Tuning a nanobody against a Macrostomum lignano glutaredoxin domain-containing protein

The surface this nanobody covers is a mostly helical patch on a glutaredoxin domain-containing protein from Macrostomum lignano, where tyrosines and aliphatic side chains lie among glutamines and charged residues. All structures and binding changes here are computed, with nothing measured in the lab.

Target: MSLRIFVSSTSGSMKIKEQQAYIKRILDGLGLAYEEIDISDPKNAEAKAEMQEAAKTHSKSVVPPHLLRDNNYIGDGQDFYDAVEDDNIEVFLQVPGAKEKKIEPLEKGGSDENDTEKVPQD

Starting nanobody: QVQLVESGGGLVQAGDSLRLSCAASGRFVDLLSMGWFRQAPGKERERVASINDDGSSTDYADSVKGRFTISRDNAKRTLYLQMNTLKPEDTAVYYCAAWGPFMKDYWGQGTQVTVSS

The predicted pose of the binder on its target:
């Protein structure tokens, strides 16, 4: 299964270029193999069309960055960032064996659902 | 997720020095820009200094140039503000902030710096 990130090297937006670089630095830091596809390169016209159709099918702008794994749309740059913030990036990227991150239990003082008609017995 | 905790504030005399620290946590916090902001009573929050992810680029408000130095240590995940030659007008709550190329900014709870004349 291959991860592809779609970018535009000719974007007129510095913010988009920074987002694309940030995503690649995180992918590199995770040690993940991926292919970078520059949609401004005419050699990538077929891949660009694939990305644009997938983005539209998921009600997204066609403006990079976008991520696909094999033929499946994973998300756009904001989706990537949201997954990073939620500490859920490996699940979002569909890394084999990734585990969903969840909130940890609260207090250890037996405060879980002690509902079996347990009233404080002073 | 990114959490920021400031420390090192206090009450000092004009002309003194003070060093603020910000402990940062988060899996990718070393990829973010960081900075110090301050808010004095009755005033809007203003940028004091900023630094990029690897420390190679810094920027300062004119009012603190030559007196304050921002730095970061990514191995310790800590941001610093060395404040020299403090003036009463530096009195404020100082906030640590972090940001990247997305819309979300991260903020600490703030630390009070009071400079008496």
């Amino acid at each position: 299964m291959s991860l592809r990130i779609f970018v535009s090297s000719t974007s007129g937006s510095m913010k988009i270029k920074e987002q694309q670089a940030y995503i690649k630095r995180i992918l590199d830091g995770l040690g993940l193999a991926y292919e970078e596809i520059d949609i401004s390169d005419p050699k990538n016209a077929e891949a660009k069309a694939e990305m644009q159709e997938a983005a539209k099918t998921h009600s997204k702008s066609v403006v990079p960055p976008h991520l696909l794994r094999d033929n499946n749309y994973i998300g756009d740059g904001q989706d990537f960032y949201d997954a990073v913030e939620d500490d859920n990036i490996e699940v979002f990227l569909q890394v084999p064996g990734a585990k969903e991150k969840k909130i940890e239990p609260l207090e250890k003082g037996g405060s879980d659902e002690n509902d079996t008609e347990k009233v404080p017995q002073d | 997720q990114v959490q920021l905790v400031e420390s090192g504030g206090g009450l000092v005399q004009a002309g003194d020095s003070l060093r603020l620290s910000c402990a940062a946590s988060g899996r990718f916090v070393d990829l973010l820009s960081m900075g110090w902001f301050r808010q004095a009573p009755g005033k809007e929050r203003e940028r004091v200094a900023s630094i990029n992810d690897d420390g190679s680029s810094t920027d300062y408000a004119d009012s603190v140039k030559g007196r304050f130095t921002i730095s970061r240590d990514n191995a310790k995940r800590t941001l610093y503000l060395q404040m020299n030659t403090l003036k009463p007008e530096d009195t404020a709550v100082y906030y640590c902030a972090a940001w990247g190329p997305f819309m979300k900014d991260y903020w600490g709870q703030g630390t009070q710096v009071t400079v008496s004349s």

Numbering runs sequentially along each chain and follows no antibody scheme. Each step mutates the incumbent, meaning the best design so far.

Step 1 is F to I at position 102 in CDR3, where the phenylalanine rests against the target's Q19, Y22, G77, Q78 and Y81. Taken on its own, the mutation is predicted to disfavor binding strongly. No reliable pose emerges, but a short, branched side chain probably cannot span what the ring covers.

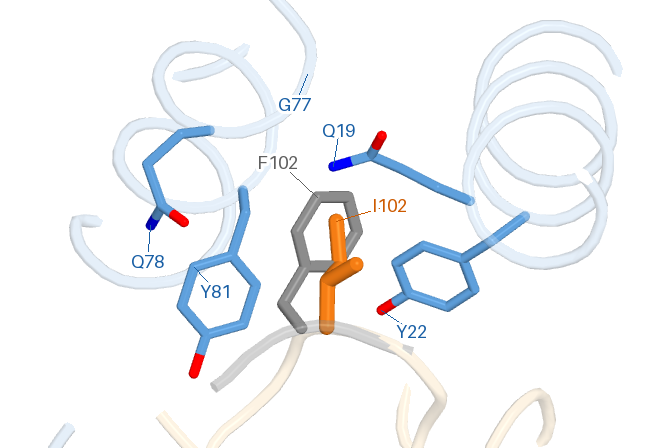
F to I at position 102 beside target Q19, Y22, G77, Q78 and Y81, with the old side chain gray, the new one orange and target residues blue. Each close-up shows one of several predicted models, with close polar atoms joined by dashes; a bond that most other predictions lack is treated as absent in the text.

Step 2 is Y to K at position 106 in CDR3, replacing a tyrosine that hydrogen bonds to the target's Y81 and E85. If tested, it should come out behind the incumbent. The binder's placement becomes uncertain. Lysine could in principle pair with the glutamate, but charge seems a poor substitute for the tyrosine's hydrogen bonds.

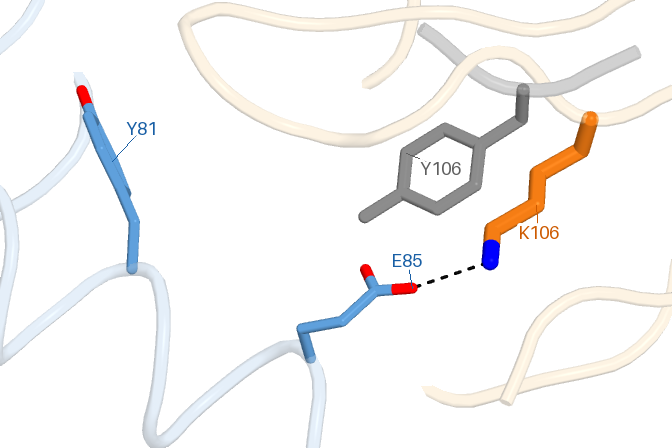
Y to K at position 106, with target Y81 and E85.

Step 3 is G to P at position 100, a CDR3 residue with no consistent target contact. Against the incumbent, this is predicted to make the nanobody a better binder. The proline lies against the target's Y81, and it may also help by stiffening the loop where glycine leaves it flexible. P100 is carried forward.

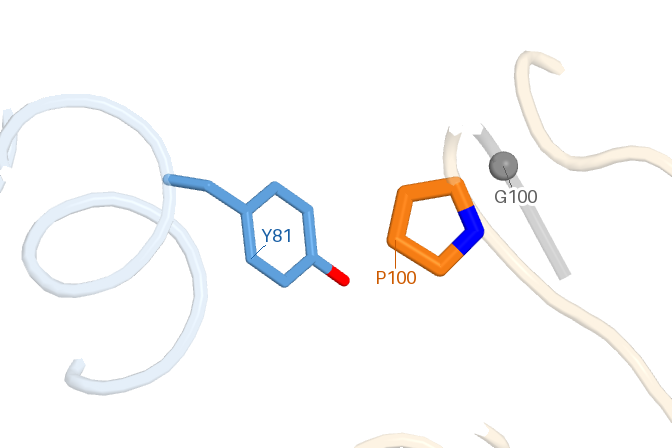
G to P at position 100, with target Y81.

Step 4 combines F to I at position 28 with L to E at position 31, both in CDR1. The phenylalanine touches the target's I26, L30 and V84, and the leucine its Y22 and I26. Taken together, the mutations are predicted to disfavor binding heavily. There is no trustworthy pose, and either the lost ring or a charge placed against nonpolar surface could be responsible.

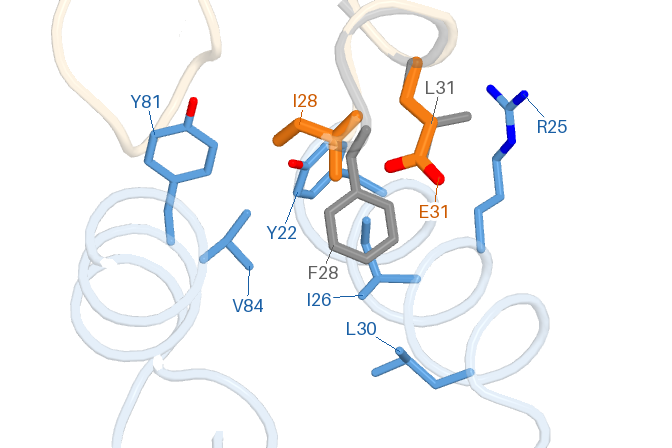
F to I at position 28 and L to E at position 31, overlaid on the earlier pose with target Y22, R25, I26, L30, Y81 and V84.

Step 5 is Y to F at position 106, whose tyrosine both leans on and hydrogen bonds to the target's Y81 and E85. In a test, it should finish far behind the incumbent. The complex cannot be modelled with confidence. Since only the hydroxyl is removed, its hydrogen bonds look important, in agreement with the lysine result.

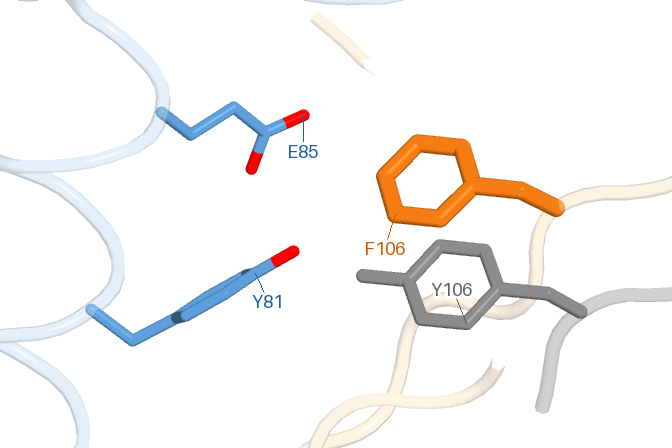
Y to F at position 106, with target Y81 and E85.

Step 6 is F to M at position 102, again replacing the ring among the target's Q19, Y22, G77, Q78 and Y81. The prediction is a much poorer binder than the incumbent, with no dependable pose. Methionine is hydrophobic and adaptable, so the site probably needs a broad, flat face as well.

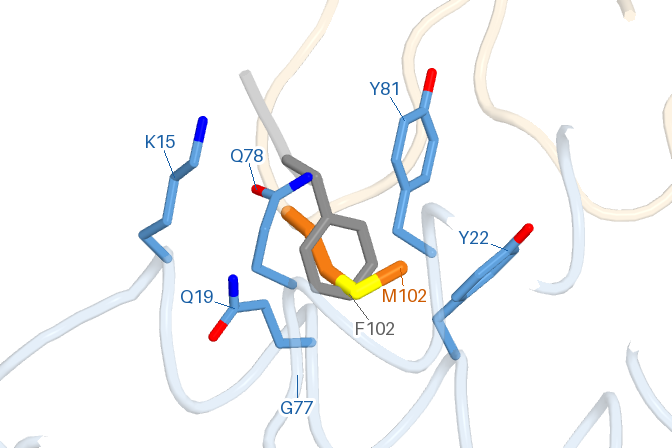
F to M at position 102, with target K15, Q19, Y22, G77, Q78 and Y81.

Step 7 pairs R to I at position 27 in CDR1 with P to K at position 100. The arginine forms salt bridges with the target's D87 and E90, while the proline meets its Y81. As a pair, these are predicted to work strongly against binding. The new contacts cannot be read, and the cost could lie in the salt bridges, the proline or both.

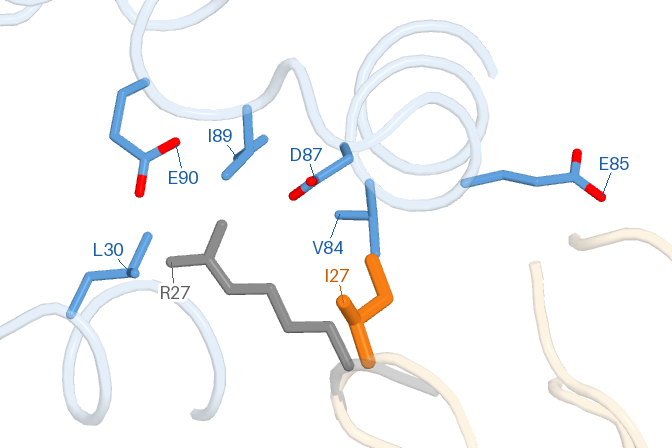
R to I at position 27, overlaid on the earlier pose with target L30, V84, E85, D87, I89 and E90.

Step 8 makes F to W at position 102 and M to P at position 103 in CDR3. The phenylalanine contacts the target's Q19, Y22, G77, Q78 and Y81, whereas the methionine only grazes Q78. If tested, this variant should come out far ahead of the incumbent. Tryptophan keeps the old ring's partners and also reaches the target's I23, while proline still just brushes Q78. The larger ring may fill the site better and the proline may brace the loop, but their contributions cannot be separated. Both are carried forward.

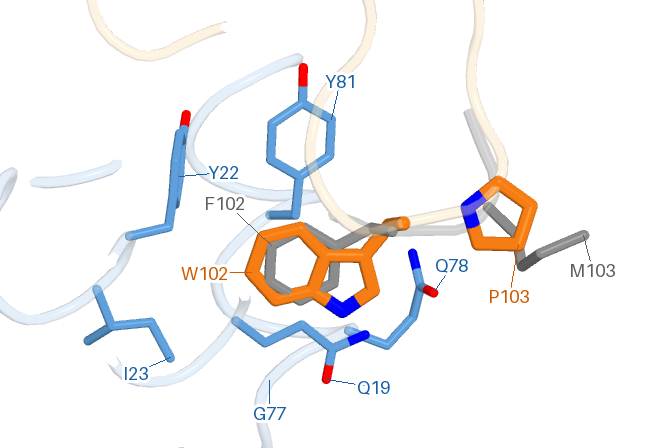
F to W at position 102 and M to P at position 103, with target Q19, Y22, I23, G77, Q78 and Y81.

Step 9 is W to Y at position 102, where the indole touches the target's Q19, Y22, I23, G77, Q78 and Y81. Against the new incumbent, this is predicted to leave a far poorer binder. No convincing pose is found. Aromaticity alone seems insufficient: tyrosine is smaller than tryptophan, and its hydroxyl may be buried without a partner.

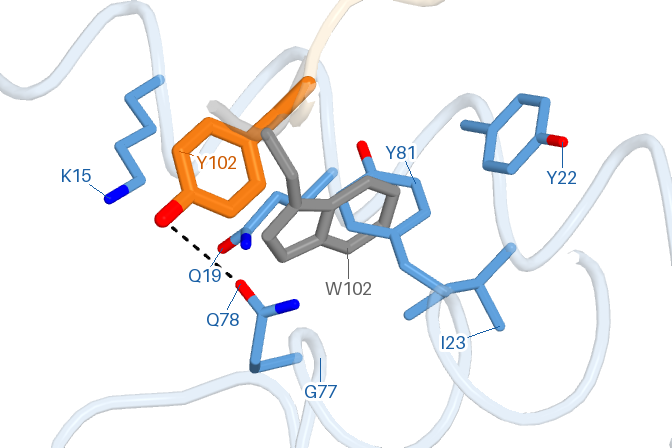
W to Y at position 102, with target K15, Q19, Y22, I23, G77, Q78 and Y81.

Step 10 joins F to I at position 28 with W to Y at position 102, changing the ring on the target's I26, L30 and V84 and the one beside its Y22, I23 and Y81. Together they are expected to disfavor binding sharply, and the pose is unresolved. The tyrosine is already costly alone, so this says little about position 28.

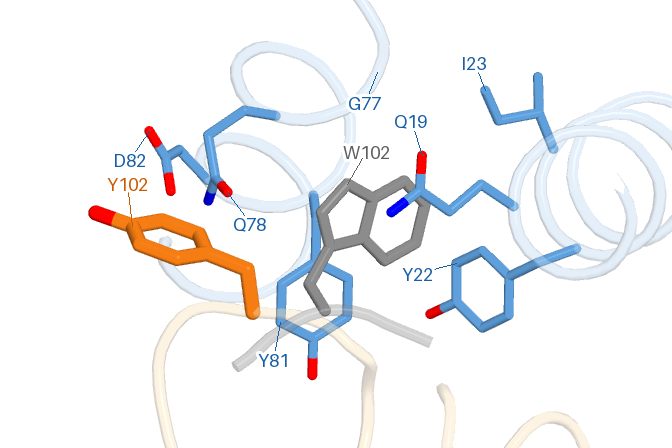
W to Y at position 102, overlaid on the earlier pose with target Q19, Y22, I23, G77, Q78, Y81 and D82.

Step 11 is F to L at position 28 plus P to G at position 100. The phenylalanine covers the target's I26, L30 and V84, and the proline its Y81. Put to a test, the variant should trail the incumbent by a wide margin. It has no reliable placement. Undoing step 3 plausibly contributes, which leaves the leucine's own effect unknown.

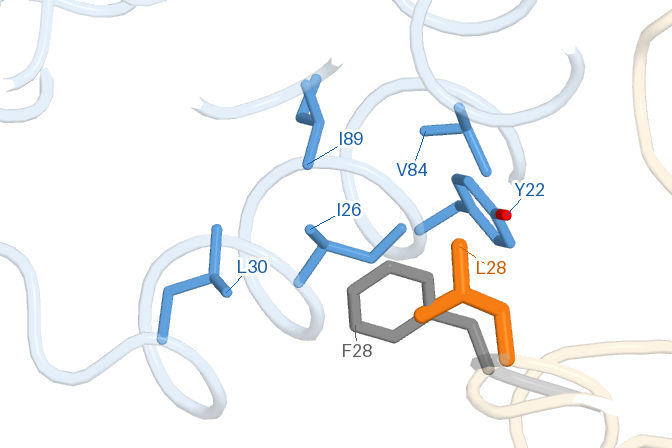
F to L at position 28, overlaid on the earlier pose with target Y22, I26, L30, V84 and I89.

Step 12 makes L to F at position 31 and P to F at position 100. The leucine sits against the target's Y22, R25 and I26, and the proline against its Y81. Relative to the incumbent, the predicted result is a much weaker binder with no clear pose. Either new ring might crowd the interface, or the loop might miss the proline's rigidity.

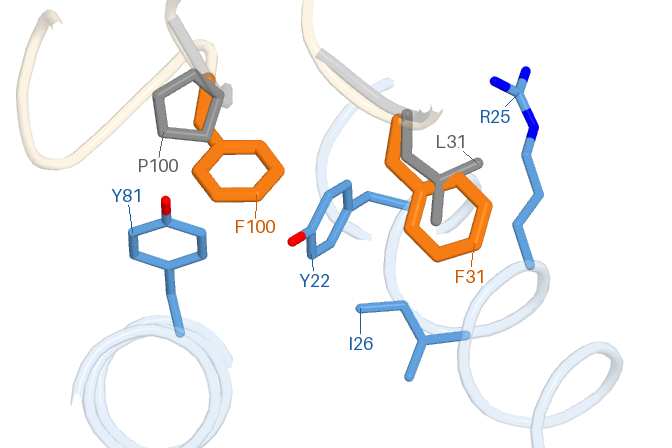
L to F at position 31 and P to F at position 100, overlaid on the earlier pose with target Y22, R25, I26 and Y81.

Step 13 is L to S at position 32, a CDR1 residue that only skims the target's Y22 and Y81. By itself, the mutation is predicted to disfavor binding strongly, and no credible pose remains. Such light contacts do not explain so large a loss. Perhaps the leucine supports the binder's own loops.

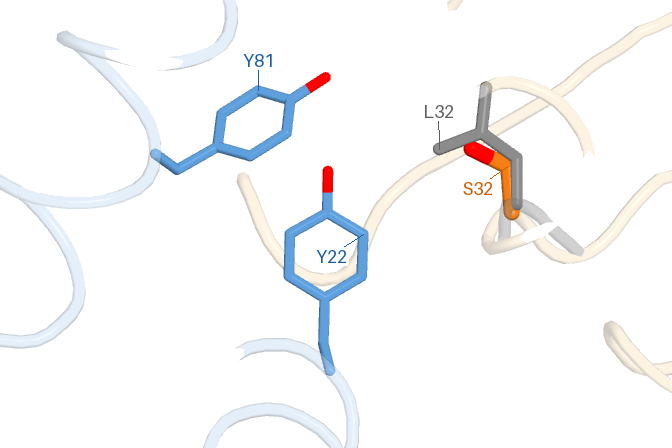
L to S at position 32, overlaid on the earlier pose with target Y22 and Y81.

Step 14 is L to H at position 31, where the leucine touches the target's Y22, R25 and I26. If tested, it should come out ahead of the incumbent. Histidine keeps Y22 and I26 but no longer packs against R25. Elsewhere, the binder's F28 gains the target's I89, and the binder's R27 comes near the target's similarly charged K101. A small shift in CDR1 may improve packing enough to outweigh that repulsion. H31 is carried forward.

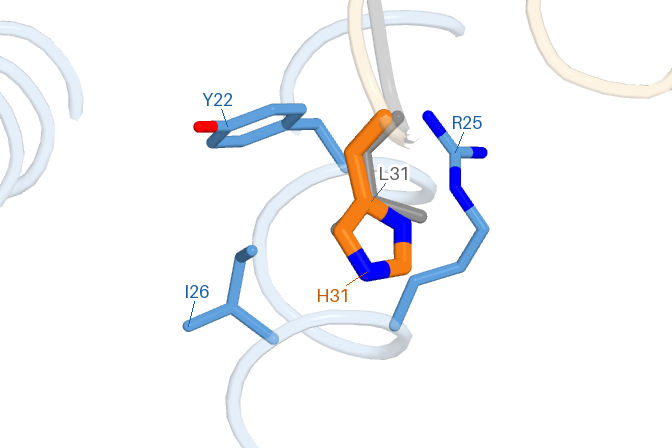
L to H at position 31, with target Y22, R25 and I26.

Step 15 applies W to Y at position 102 to this updated incumbent, whose tryptophan still contacts the target's Q19, Y22, I23, G77, Q78 and Y81. It is predicted to leave a far poorer binder, again without a settled pose. The preference for tryptophan apparently survives the change in CDR1.

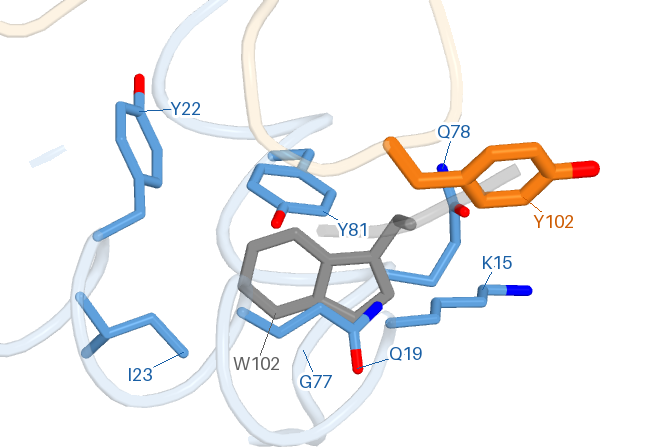
W to Y at position 102, with target K15, Q19, Y22, I23, G77, Q78 and Y81.

Step 16 combines H to I at position 31 with L to I at position 32. The histidine rests on the target's Y22 and I26, and the leucine lightly meets its Y22 and Y81. Taken jointly, these are predicted to disfavor binding severely. The geometry is uncertain, though adjacent beta-branched residues might distort CDR1. Neither mutation can be blamed individually.

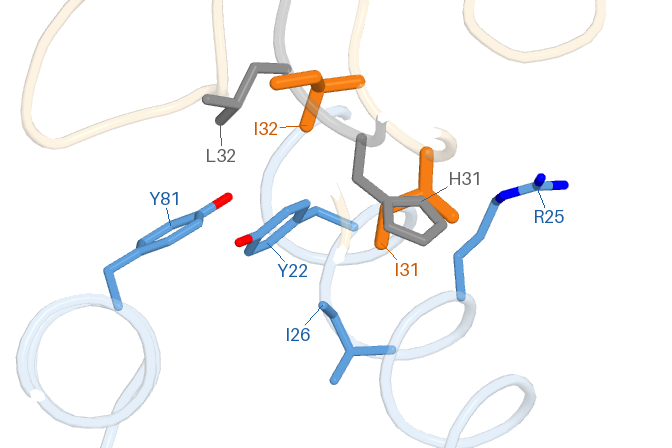
H to I at position 31 and L to I at position 32, with target Y22, R25, I26 and Y81.

Step 17 is D to N at position 30, a CDR1 residue without a lasting target contact. If tested, it should come out about level with the incumbent. Asparagine finds no steady partner either, which probably explains the indifference. The binder's R27 is no longer close to the target's K101, with no evident benefit, and the incumbent keeps D30.

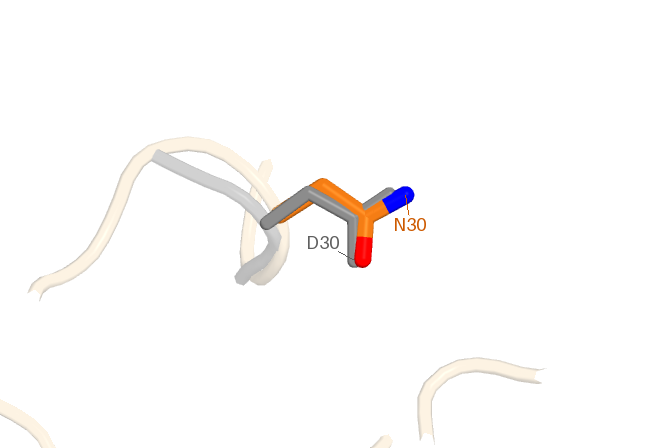
D to N at position 30, with no target residue near enough to draw.

The best design overall comes from step 14 and is predicted to bind far better than the start, with a confidently modelled interface. It carries L to H at position 31, G to P at position 100, F to W at position 102 and M to P at position 103.

Final nanobody: QVQLVESGGGLVQAGDSLRLSCAASGRFVDHLSMGWFRQAPGKERERVASINDDGSSTDYADSVKGRFTISRDNAKRTLYLQMNTLKPEDTAVYYCAAWPPWPKDYWGQGTQVTVSS

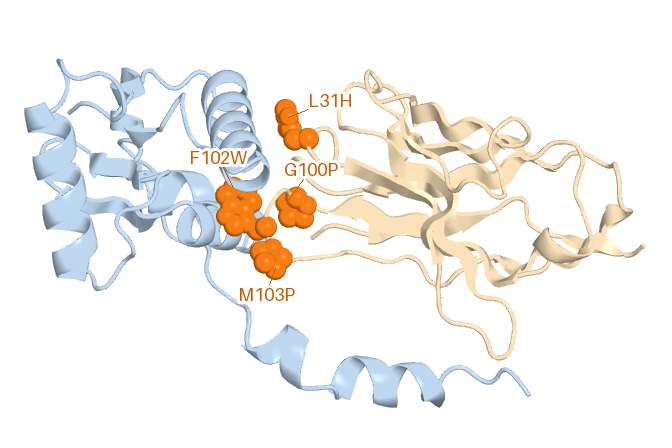
The whole final complex, with the target pale blue, the binder pale orange and side chains that differ from the start as orange spheres.

In CDR3, the predictions favor a large aromatic at position 102 against the target's Q19, Y22, I23, G77, Q78 and Y81, best supplied by tryptophan together with proline at 103. They also favor proline at 100 against the target's Y81, and a tyrosine at 106 to hydrogen bond with its Y81 and E85. In CDR1, they favor histidine at 31 over the target's Y22 and I26, and leucine at 32, while position 30 accepts aspartate or asparagine.

The models also support keeping the binder's F28 on the target's hydrophobic I26, L30, V84 and I89, and the binder's R27 beside the target's acidic D87 and E90, although neither is mutated alone. The binder's P101 lies on the target's E18, Q19 and Y22, and the binder's D53 and K104 form salt bridges with the target's R25 and E85 respectively, but these positions are never varied. The predictions argue most clearly against isoleucine, methionine or tyrosine at 102, phenylalanine or lysine at 106, and serine at 32.